# Mutating a minibinder against a TIGR03067 domain-containing protein

The target was a TIGR03067 domain-containing protein from Betaproteobacteria.

Target sequence: MRIVACGLLLALVAGCATDSTAPSSSGASTSATASGPVSTAPADPALNGNWTPVLAELGGKEFKFGQDFRLEVKGDRYVVYGAPQGTDRGRLVFLGGDPKSFDVIGEEGPSKGKRYPVIYRMIGESTLEACYDLDGKSRPAAFITFEGTNLFRVIYKRR

Starting minibinder: NPLIRESAILLDAAMHAGGPDDPETKRLLEEFKEINKANTPDMDEQLRALIVRIRARLAELRAQ

Predicted starting complex, target first:
């Protein structure tokens, strides 16, 4: 299977959208600082550095990255190099918790305008496991993906 | 479905406890995936039975 690590987080979502009923007027709920991440946490320094994906699953099926794919984390900022649709840049909003979590907020490139909830954990000092909901709908409960979902699990090794 | 959620959490704990290559945990994970793919009317009953087996394996792994 040839990898199309395209755009990666963004391109992976495109295939799943069906919207046949949109009742949709969820009452105006704007009260309050809906924006504020009321439970934010400091950036996790264990994530700083450069990361190469070595294993991934999307919706229960193996996913392969391009050979040049690299995630760089510096504090609360990320950059993805080697994506076919261009360099992806943005922020990580850390939320703490168990499992530890952050949201990806895309600011430039393929993820621009997207927000993904993610859980993560360190396995030793040099292995990072993350699970994303590429639909942007809910925080993953575990580091497991299965058919019918857009859950995306990646194991990264520190470069 | 809370049984799917529970199965996934327990499978993840088992994979963490036994390491990435524990053969029994891999088999349980494959069964979980097949149950979800098949999505038959008795899926909840299948998941309850699977959860019992996952919990047993997790306990074995934690005792080692």
């Amino acid at each position: 299977m040839r990898i199309v690590a395209c755009g990666l987080l963004l391109a992976l979502v495109a295939g799943c959208a069906t919207d046949s009923t949109a009742p949709s007027s969820s009452g105006a709920s704007t009260s309050a600082t809906a924006s504020g991440p009321v439970s934010t946490a400091p950036a996790d320094p264990a994530l700083n550095g450069n990361w190469t994906p070595v294993l991934a699953e999307l919706g229960g099926k193996e996913f392969k990255f391009g050979q040049d794919f690299r995630l760089e984390v510096k504090g609360d900022r990320y950059v993805v190099y080697g994506a076919p649709q261009g360099t992806d840049r943005g922020r990580l909003v850390f939320l703490g918790g168990d499992p530890k979590s952050f949201d990806v907020i895309g600011e430039e490139g393929p993820s621009k305008g997207k927000r993904y909830p993610v859980i993560y954990r360190m396995i030793g000092e040099s292995t990072l496991e993350a699970c994303y909901d590429l639909d942007g709908k809910s925080r993953p409960a575990a580091f497991i993906t299965f058919e019918g979902t857009n859950l995306f699990r990646v194991i990264y090794k520190r470069r | 479905n809370p049984l799917i959620r529970e199965s996934a959490i327990l499978l993840d704990a088992a994979m963490h406890a036994g390491g990435p290559d524990d053969p029994e945990t891999k088999r349980l994970l494959e069964e979980f995936k097949e149950i979800n793919k098949a999505n038959t009317p008795d899926m909840d009953e299948q998941l309850r039975a699977l959860i019992v087996r996952i919990r047993a394996r997790l306990a074995e792994l934690r005792a080692q």

All structures and binding effects described here were computed, and none were measured.

## Around target Glu57 and Ile144

Round 1 tested Lys33Leu in the binder's second helix, and modeling suggested a large loss of affinity. Lys33 had formed a salt bridge with Glu57, on a target strand, whereas the variant could not be placed reliably on the target. Leucine lacks lysine's charge and reach, and either might have mattered. The starting design remained the parent sequence.

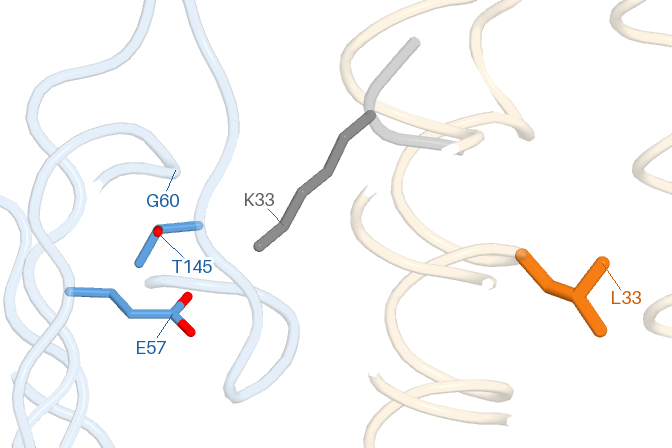
Lys33Leu overlaid on the earlier pose near target Glu57, Gly60 and Thr145, with the old side chain gray, the new one orange and target residues blue. Dashes in these pictures mark polar contacts in a single prediction; the description keeps to bonds found in a majority of the models.

Round 2 brought Met15Phe in the first helix, a probable improvement in binding. Met15 had rested against Ile144 in a target loop, but the phenylalanine made no consistent contact in this model, and binder His16 lost touch with target Arg121. The contacts did not explain the gain. Phe15 entered the parent sequence.

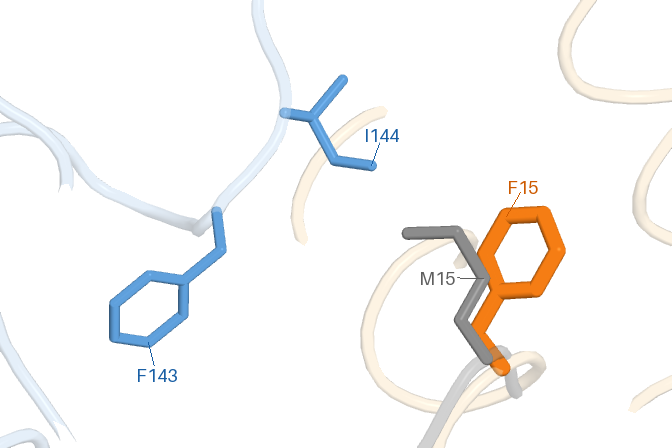
Met15Phe beside target Phe143 and Ile144.

For Leu29Phe in round 3, the prediction in a word was neutral. Both side chains lay against target Ile144. Binder Asp12 gained contact with Ile144 and a hydrogen bond to the target's Phe143 backbone, while binder Lys33 and Lys37 parted from target Glu57 and Glu147, respectively. These shifts may have canceled out, and Leu29 stayed. Since the Lys33 salt bridge vanished here at no evident cost, its loss probably did not account for round 1 by itself.

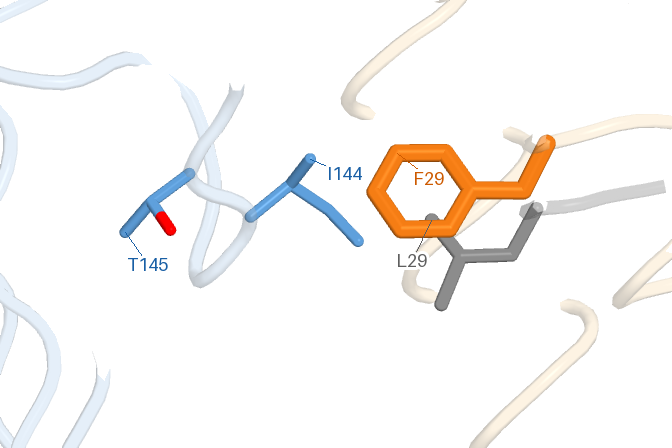
Leu29Phe beside target Ile144 and Thr145.

## The target loop from Ala141 to Phe146

With Ile9Tyr and Asp12Asn in round 4, the binder was predicted to bind far more loosely than the parent sequence. Ile9 had touched target Ala141, while Asp12 had paired with target Arg121 and nestled against Ala142 and Phe143. No dependable complex emerged. Asparagine cannot form that salt bridge, and tyrosine may have crowded the loop, but the two effects could not be separated.

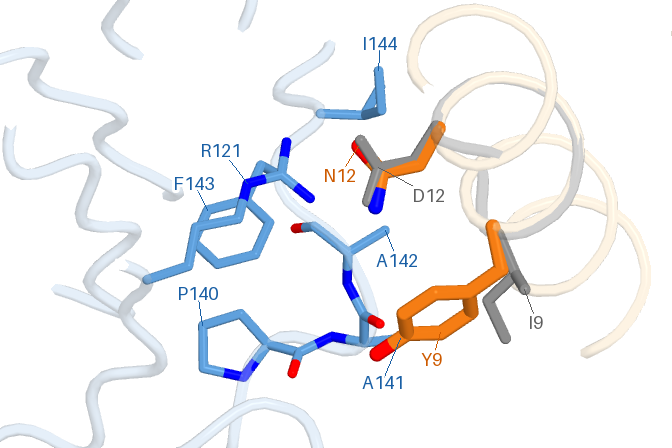
Asp12Asn and Ile9Tyr overlaid on the earlier pose, with target Arg121 and Pro140 through Ile144.

Round 5 combined Leu29Tyr, Gln46Leu and Ala59Arg, and modeling suggested a gain in affinity. Tyr29 kept leucine's contact with target Ile144 and added hydrogen bonds to target Glu57 and the Thr145 backbone. Binder Asp12 gained a hydrogen bond to the target's Phe143 backbone, and Lys33 gave up its salt bridge. Positions 46 and 59, in the third helix, made no lasting target contact before or after. Tyrosine offered the most visible explanation, although this round could not apportion credit. All three mutations were carried forward.

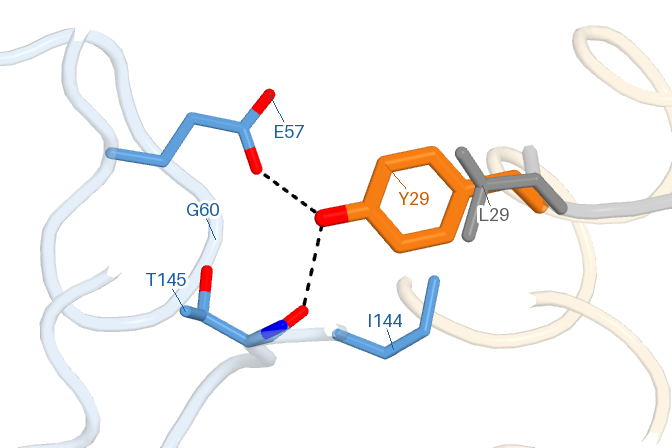
Leu29Tyr with target Glu57, Gly60, Ile144 and Thr145.

Round 6 introduced Ile4Gln, Arg5Tyr and Asp12Glu, a probable severe impairment of binding. In the parent sequence, Ile4 lay against target Phe146, Arg5 against Ala141, and Asp12 between Arg121 and the loop. The variant's position on the target was uncertain. Glutamine made a nonpolar contact polar, tyrosine replaced a flexible chain with a ring, and glutamate lengthened the acid. Any of these could have contributed.

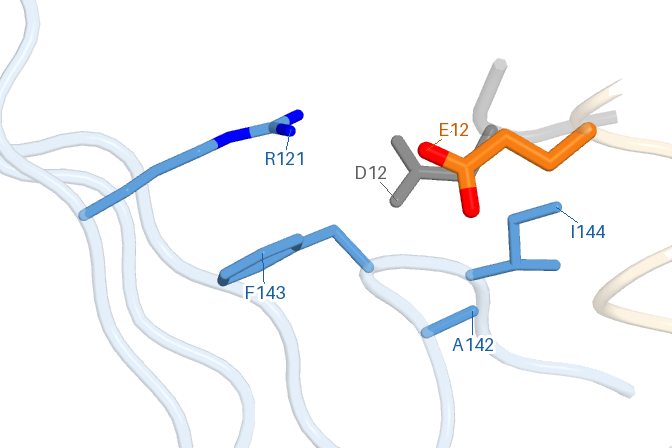
Asp12Glu with target Arg121, Ala142, Phe143 and Ile144.

The predicted verdict on round 7, with Ile9Asp, Leu11His and Phe15Asp, was much worse. In the current parent sequence, binder Leu11 and Phe15 both lay against target Ile144, and Ile9 still met Ala141. The variant found no reliable binding position. Burying polar or charged groups against nonpolar side chains strips away water without supplying new partners, which plausibly explained the combined loss.

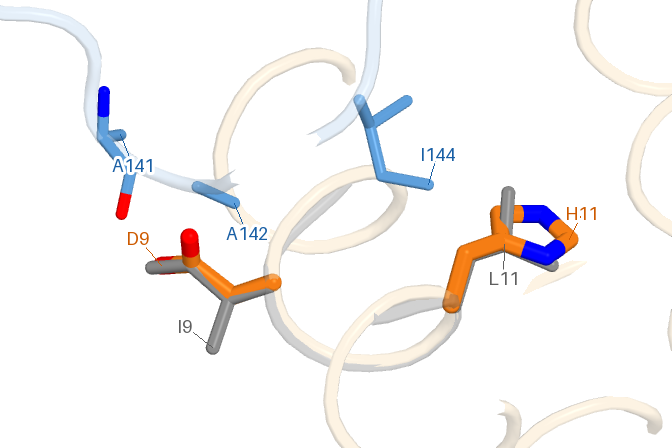
Ile9Asp and Leu11His overlaid on the earlier pose, with target Ala141, Ala142 and Ile144.

As for Asp12Leu, Phe15Leu and Phe32Trp in round 8, the computed binding was far looser, with no trustworthy arrangement on the target. Leu12 could supply neither the salt bridge to target Arg121 nor a side-chain hydrogen bond to the Phe143 backbone. Leu15 offered target Ile144 a smaller partner, and Trp32 enlarged a ring that had contacted Ile144 and Phe146. No single culprit could be identified, and the round 5 design remained the parent sequence.

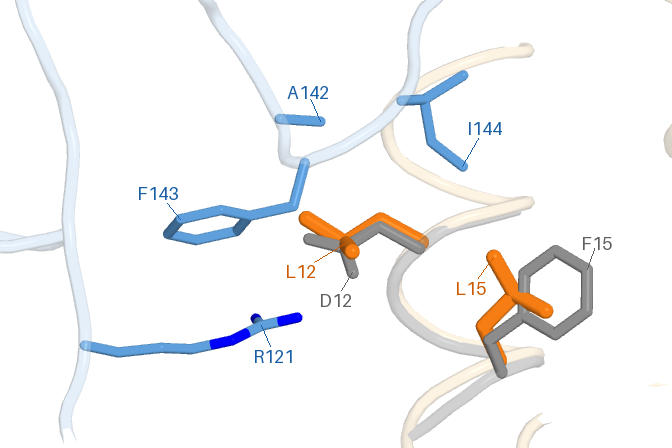
Asp12Leu and Phe15Leu overlaid on the earlier pose, with target Arg121, Ala142, Phe143 and Ile144.

## The aromatic face of the second helix

Round 9 paired Arg27Ala with Tyr29Phe, and modeling suggested that the binder lost affinity. Position 27 had no stable target contact in either form. Phe29 still touched target Ile144, but without a hydroxyl it lost the hydrogen bonds to Glu57 and the Thr145 backbone. Binder Leu11 also left Ile144, and Lys33 lost a hydrogen bond that it made to the target's Gly60 backbone in the parent sequence.

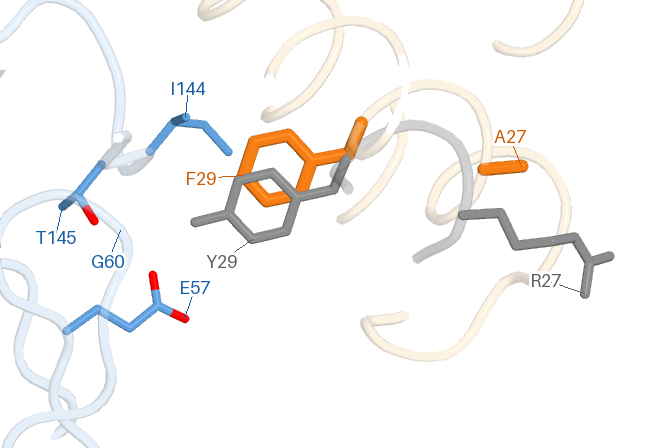
Tyr29Phe and Arg27Ala, with target Glu57, Gly60, Ile144 and Thr145.

Arg5Lys with Phe32Ile, in round 10, amounted to a probable major setback for binding. Arg5 had contacted target Ala141, and Phe32 had spanned Ile144 and Phe146. The variant could not be positioned with confidence. Lysine preserved the charge, while isoleucine swapped a flat ring for a smaller, branched group. The second change looked more disruptive, though neither was tested alone.

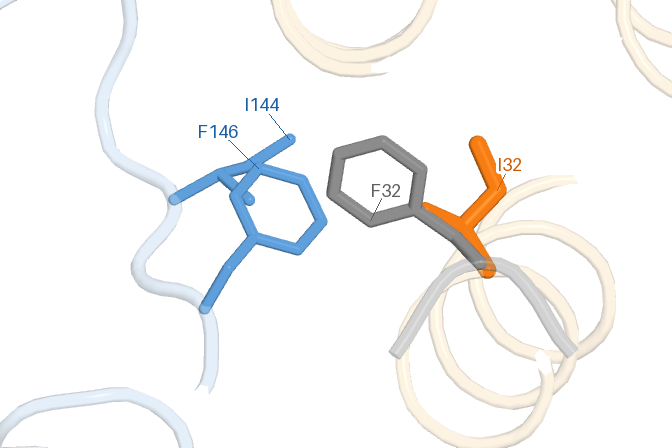
Phe32Ile beside target Ile144 and Phe146.

Round 11 tested Tyr29Phe alone, and the prediction came out much worse. The same contacts disappeared as in round 9, including both tyrosine hydrogen bonds, while the ring stayed against target Ile144. This isolated the hydroxyl, which probably helped seat the helix by engaging target Glu57 and Thr145. It also fitted round 3, where phenylalanine did no better than leucine. The contacts did not reveal why the loss was milder alongside Arg27Ala.

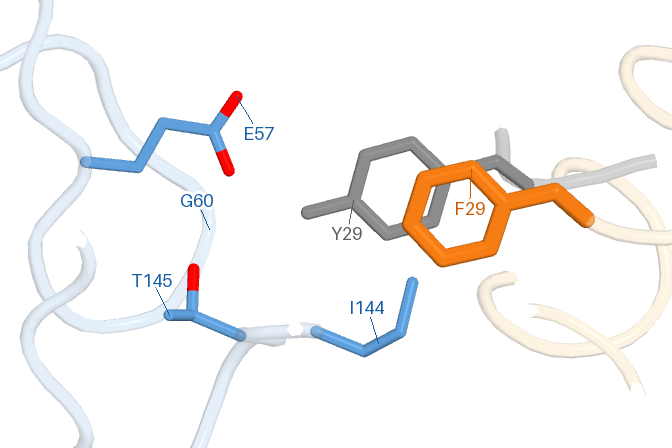
Tyr29Phe with target Glu57, Gly60, Ile144 and Thr145.

With Phe32Trp alone in round 12, the binder was expected to hold the target far more loosely. No convincing complex replaced the one in which Phe32 met target Ile144 and Phe146. Tryptophan is also aromatic, so the site seemed to require a particular size and shape. This mutation could have been enough to explain round 8.

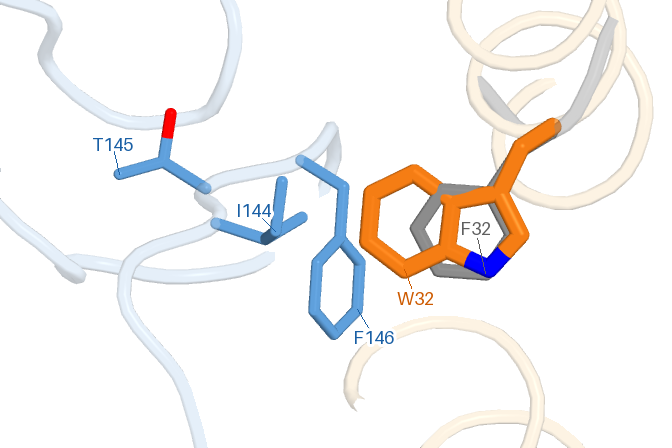
Phe32Trp overlaid on the earlier pose, with target Ile144, Thr145 and Phe146.

Round 13 combined Arg5Thr, Leu11Asn and Phe32His, and modeling suggested a steep drop in affinity, leaving the binding position unresolved. Threonine shortened the side chain that had reached target Ala141. Asparagine and histidine put polar groups where Leu11 and Phe32 had covered target Ile144 and Phe146. A poorer match to that hydrophobic surface was a likely cause, and the parent sequence stayed unchanged.

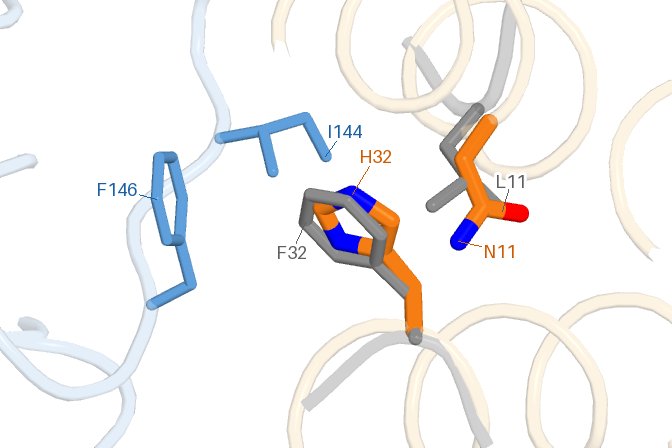
Phe32His and Leu11Asn overlaid on the earlier pose, with target Ile144 and Phe146.

## Target Arg121 and the adjoining loop

Round 14 brought Leu11Ile and Asp12Glu, a probable heavy blow to binding. Leu11 had touched target Ile144, and Asp12 had linked Arg121 with the Phe143 backbone, but the variant gave no credible complex. Both mutations preserved chemical character while altering geometry, one by moving a branch and the other by extending the chain.

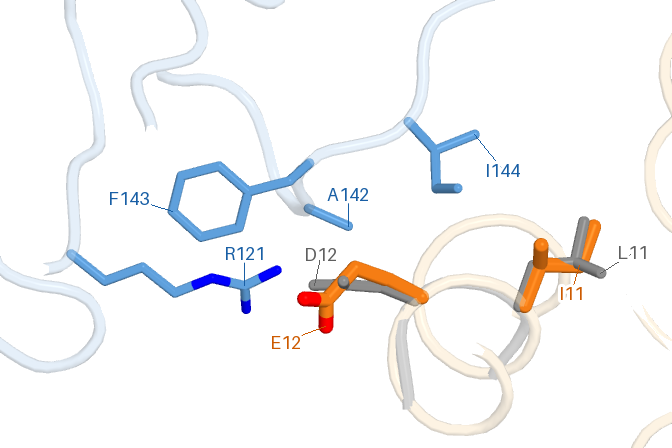
Asp12Glu and Leu11Ile overlaid on the earlier pose, with target Arg121, Ala142, Phe143 and Ile144.

Round 15 isolated Asp12Glu, and the computed result was again far worse, without a reliable placement. Negative charge alone was therefore insufficient. Aspartate's short side chain apparently let it pair with target Arg121 while fitting against Ala142 and Phe143, a fit that an extra methylene could spoil. This mutation could have accounted for rounds 6 and 14, leaving their other mutations unjudged.

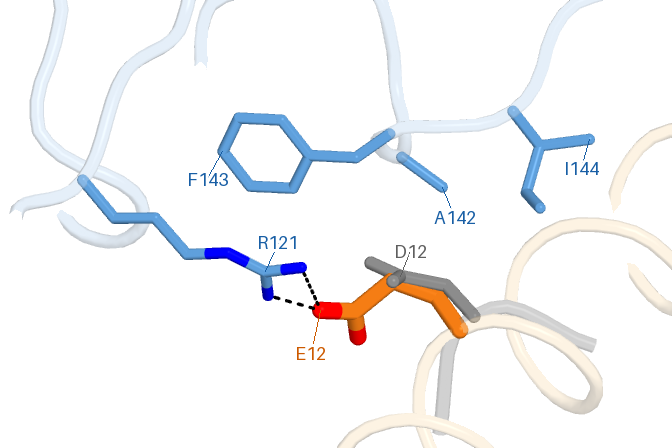
Asp12Glu beside target Arg121, Ala142, Phe143 and Ile144.

For Ile9Leu and Phe32Tyr in round 16, binding was predicted to be much looser. The contacts of Ile9 with target Ala141, and of Phe32 with Ile144 and Phe146, gave way to an uncertain arrangement. A hydroxyl at position 32 may have lacked room or a polar partner, but the changed branching at position 9 could also have been responsible.

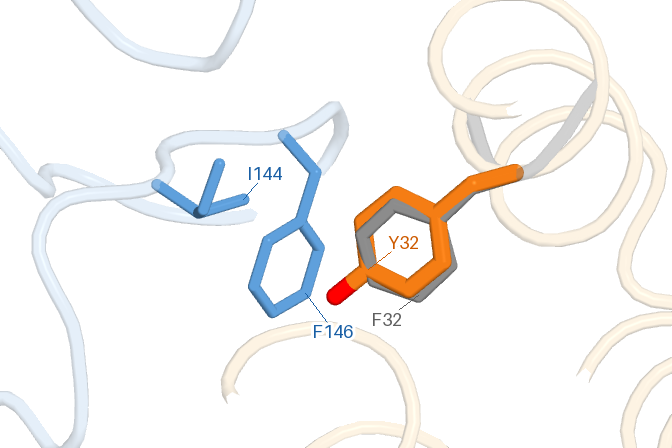
Phe32Tyr overlaid on the earlier pose, with target Ile144 and Phe146.

Round 17 introduced His16Val and Ile54Met, and modeling suggested a large gain in affinity. His16 had made no persistent target contact in the parent sequence, and Val16 only grazed target Arg121. Position 54, in the third helix, had no steady contact either way. Binder Lys33 gained contact with target Phe146, while Asp12 lost its hydrogen bond to the Phe143 backbone. These small shifts did not explain so large a gain, and neither mutation could be credited separately. Both were kept.

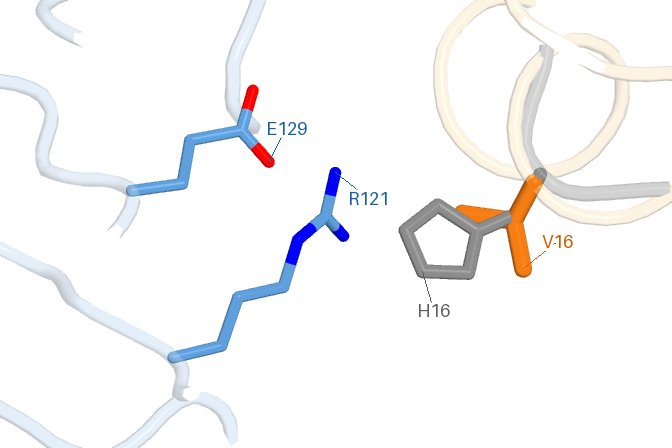
His16Val with target Arg121 and Glu129.

## The interface as a whole

The round 17 design was the best overall, carrying Met15Phe, His16Val, Leu29Tyr, Gln46Leu, Ile54Met and Ala59Arg. Its interface was modeled with confidence, and its predicted binding was far better than that of the starting design.

Final minibinder: NPLIRESAILLDAAFVAGGPDDPETKRLYEEFKEINKANTPDMDELLRALIVRMRARLRELRAQ

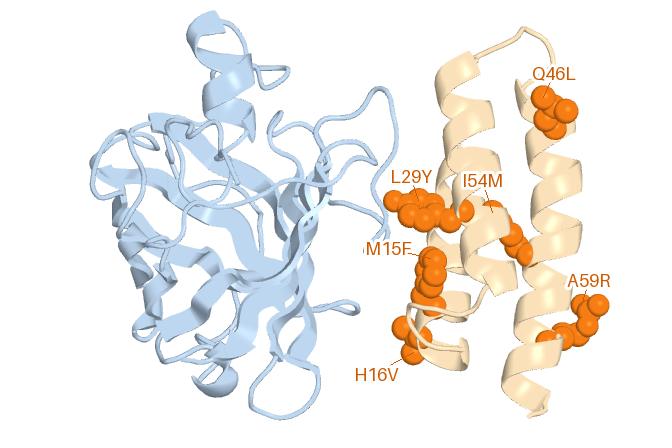
The final complex, with the target pale blue, the binder pale orange and side chains that differ from the start as orange spheres.

The predictions favored a close-fitting, largely nonpolar cover over the target loop. Binder Ala8, Leu11, Phe15 and Tyr29 surrounded target Ile144. Binder Ile4, Phe32, Lys33 and Asn36 met target Phe146, binder Arg5 and Ile9 met Ala141, and binder Lys37 touched Glu147.

They also favored precisely placed polar groups: a short aspartate at binder position 12 for target Arg121, a tyrosine at 29 for Glu57 and the Thr145 backbone, and a lysine at 33, which ended up hydrogen bonding to the Gly60 backbone. Phenylalanine was preferred at 32, although tryptophan was the only alternative tested alone.

The clearest changes to avoid, by these predictions, were lengthening Asp12, removing the Tyr29 hydroxyl, enlarging Phe32 and replacing Lys33 with leucine. Polar replacements for the binder's nonpolar contact residues also fared badly, though they were only tried in combination.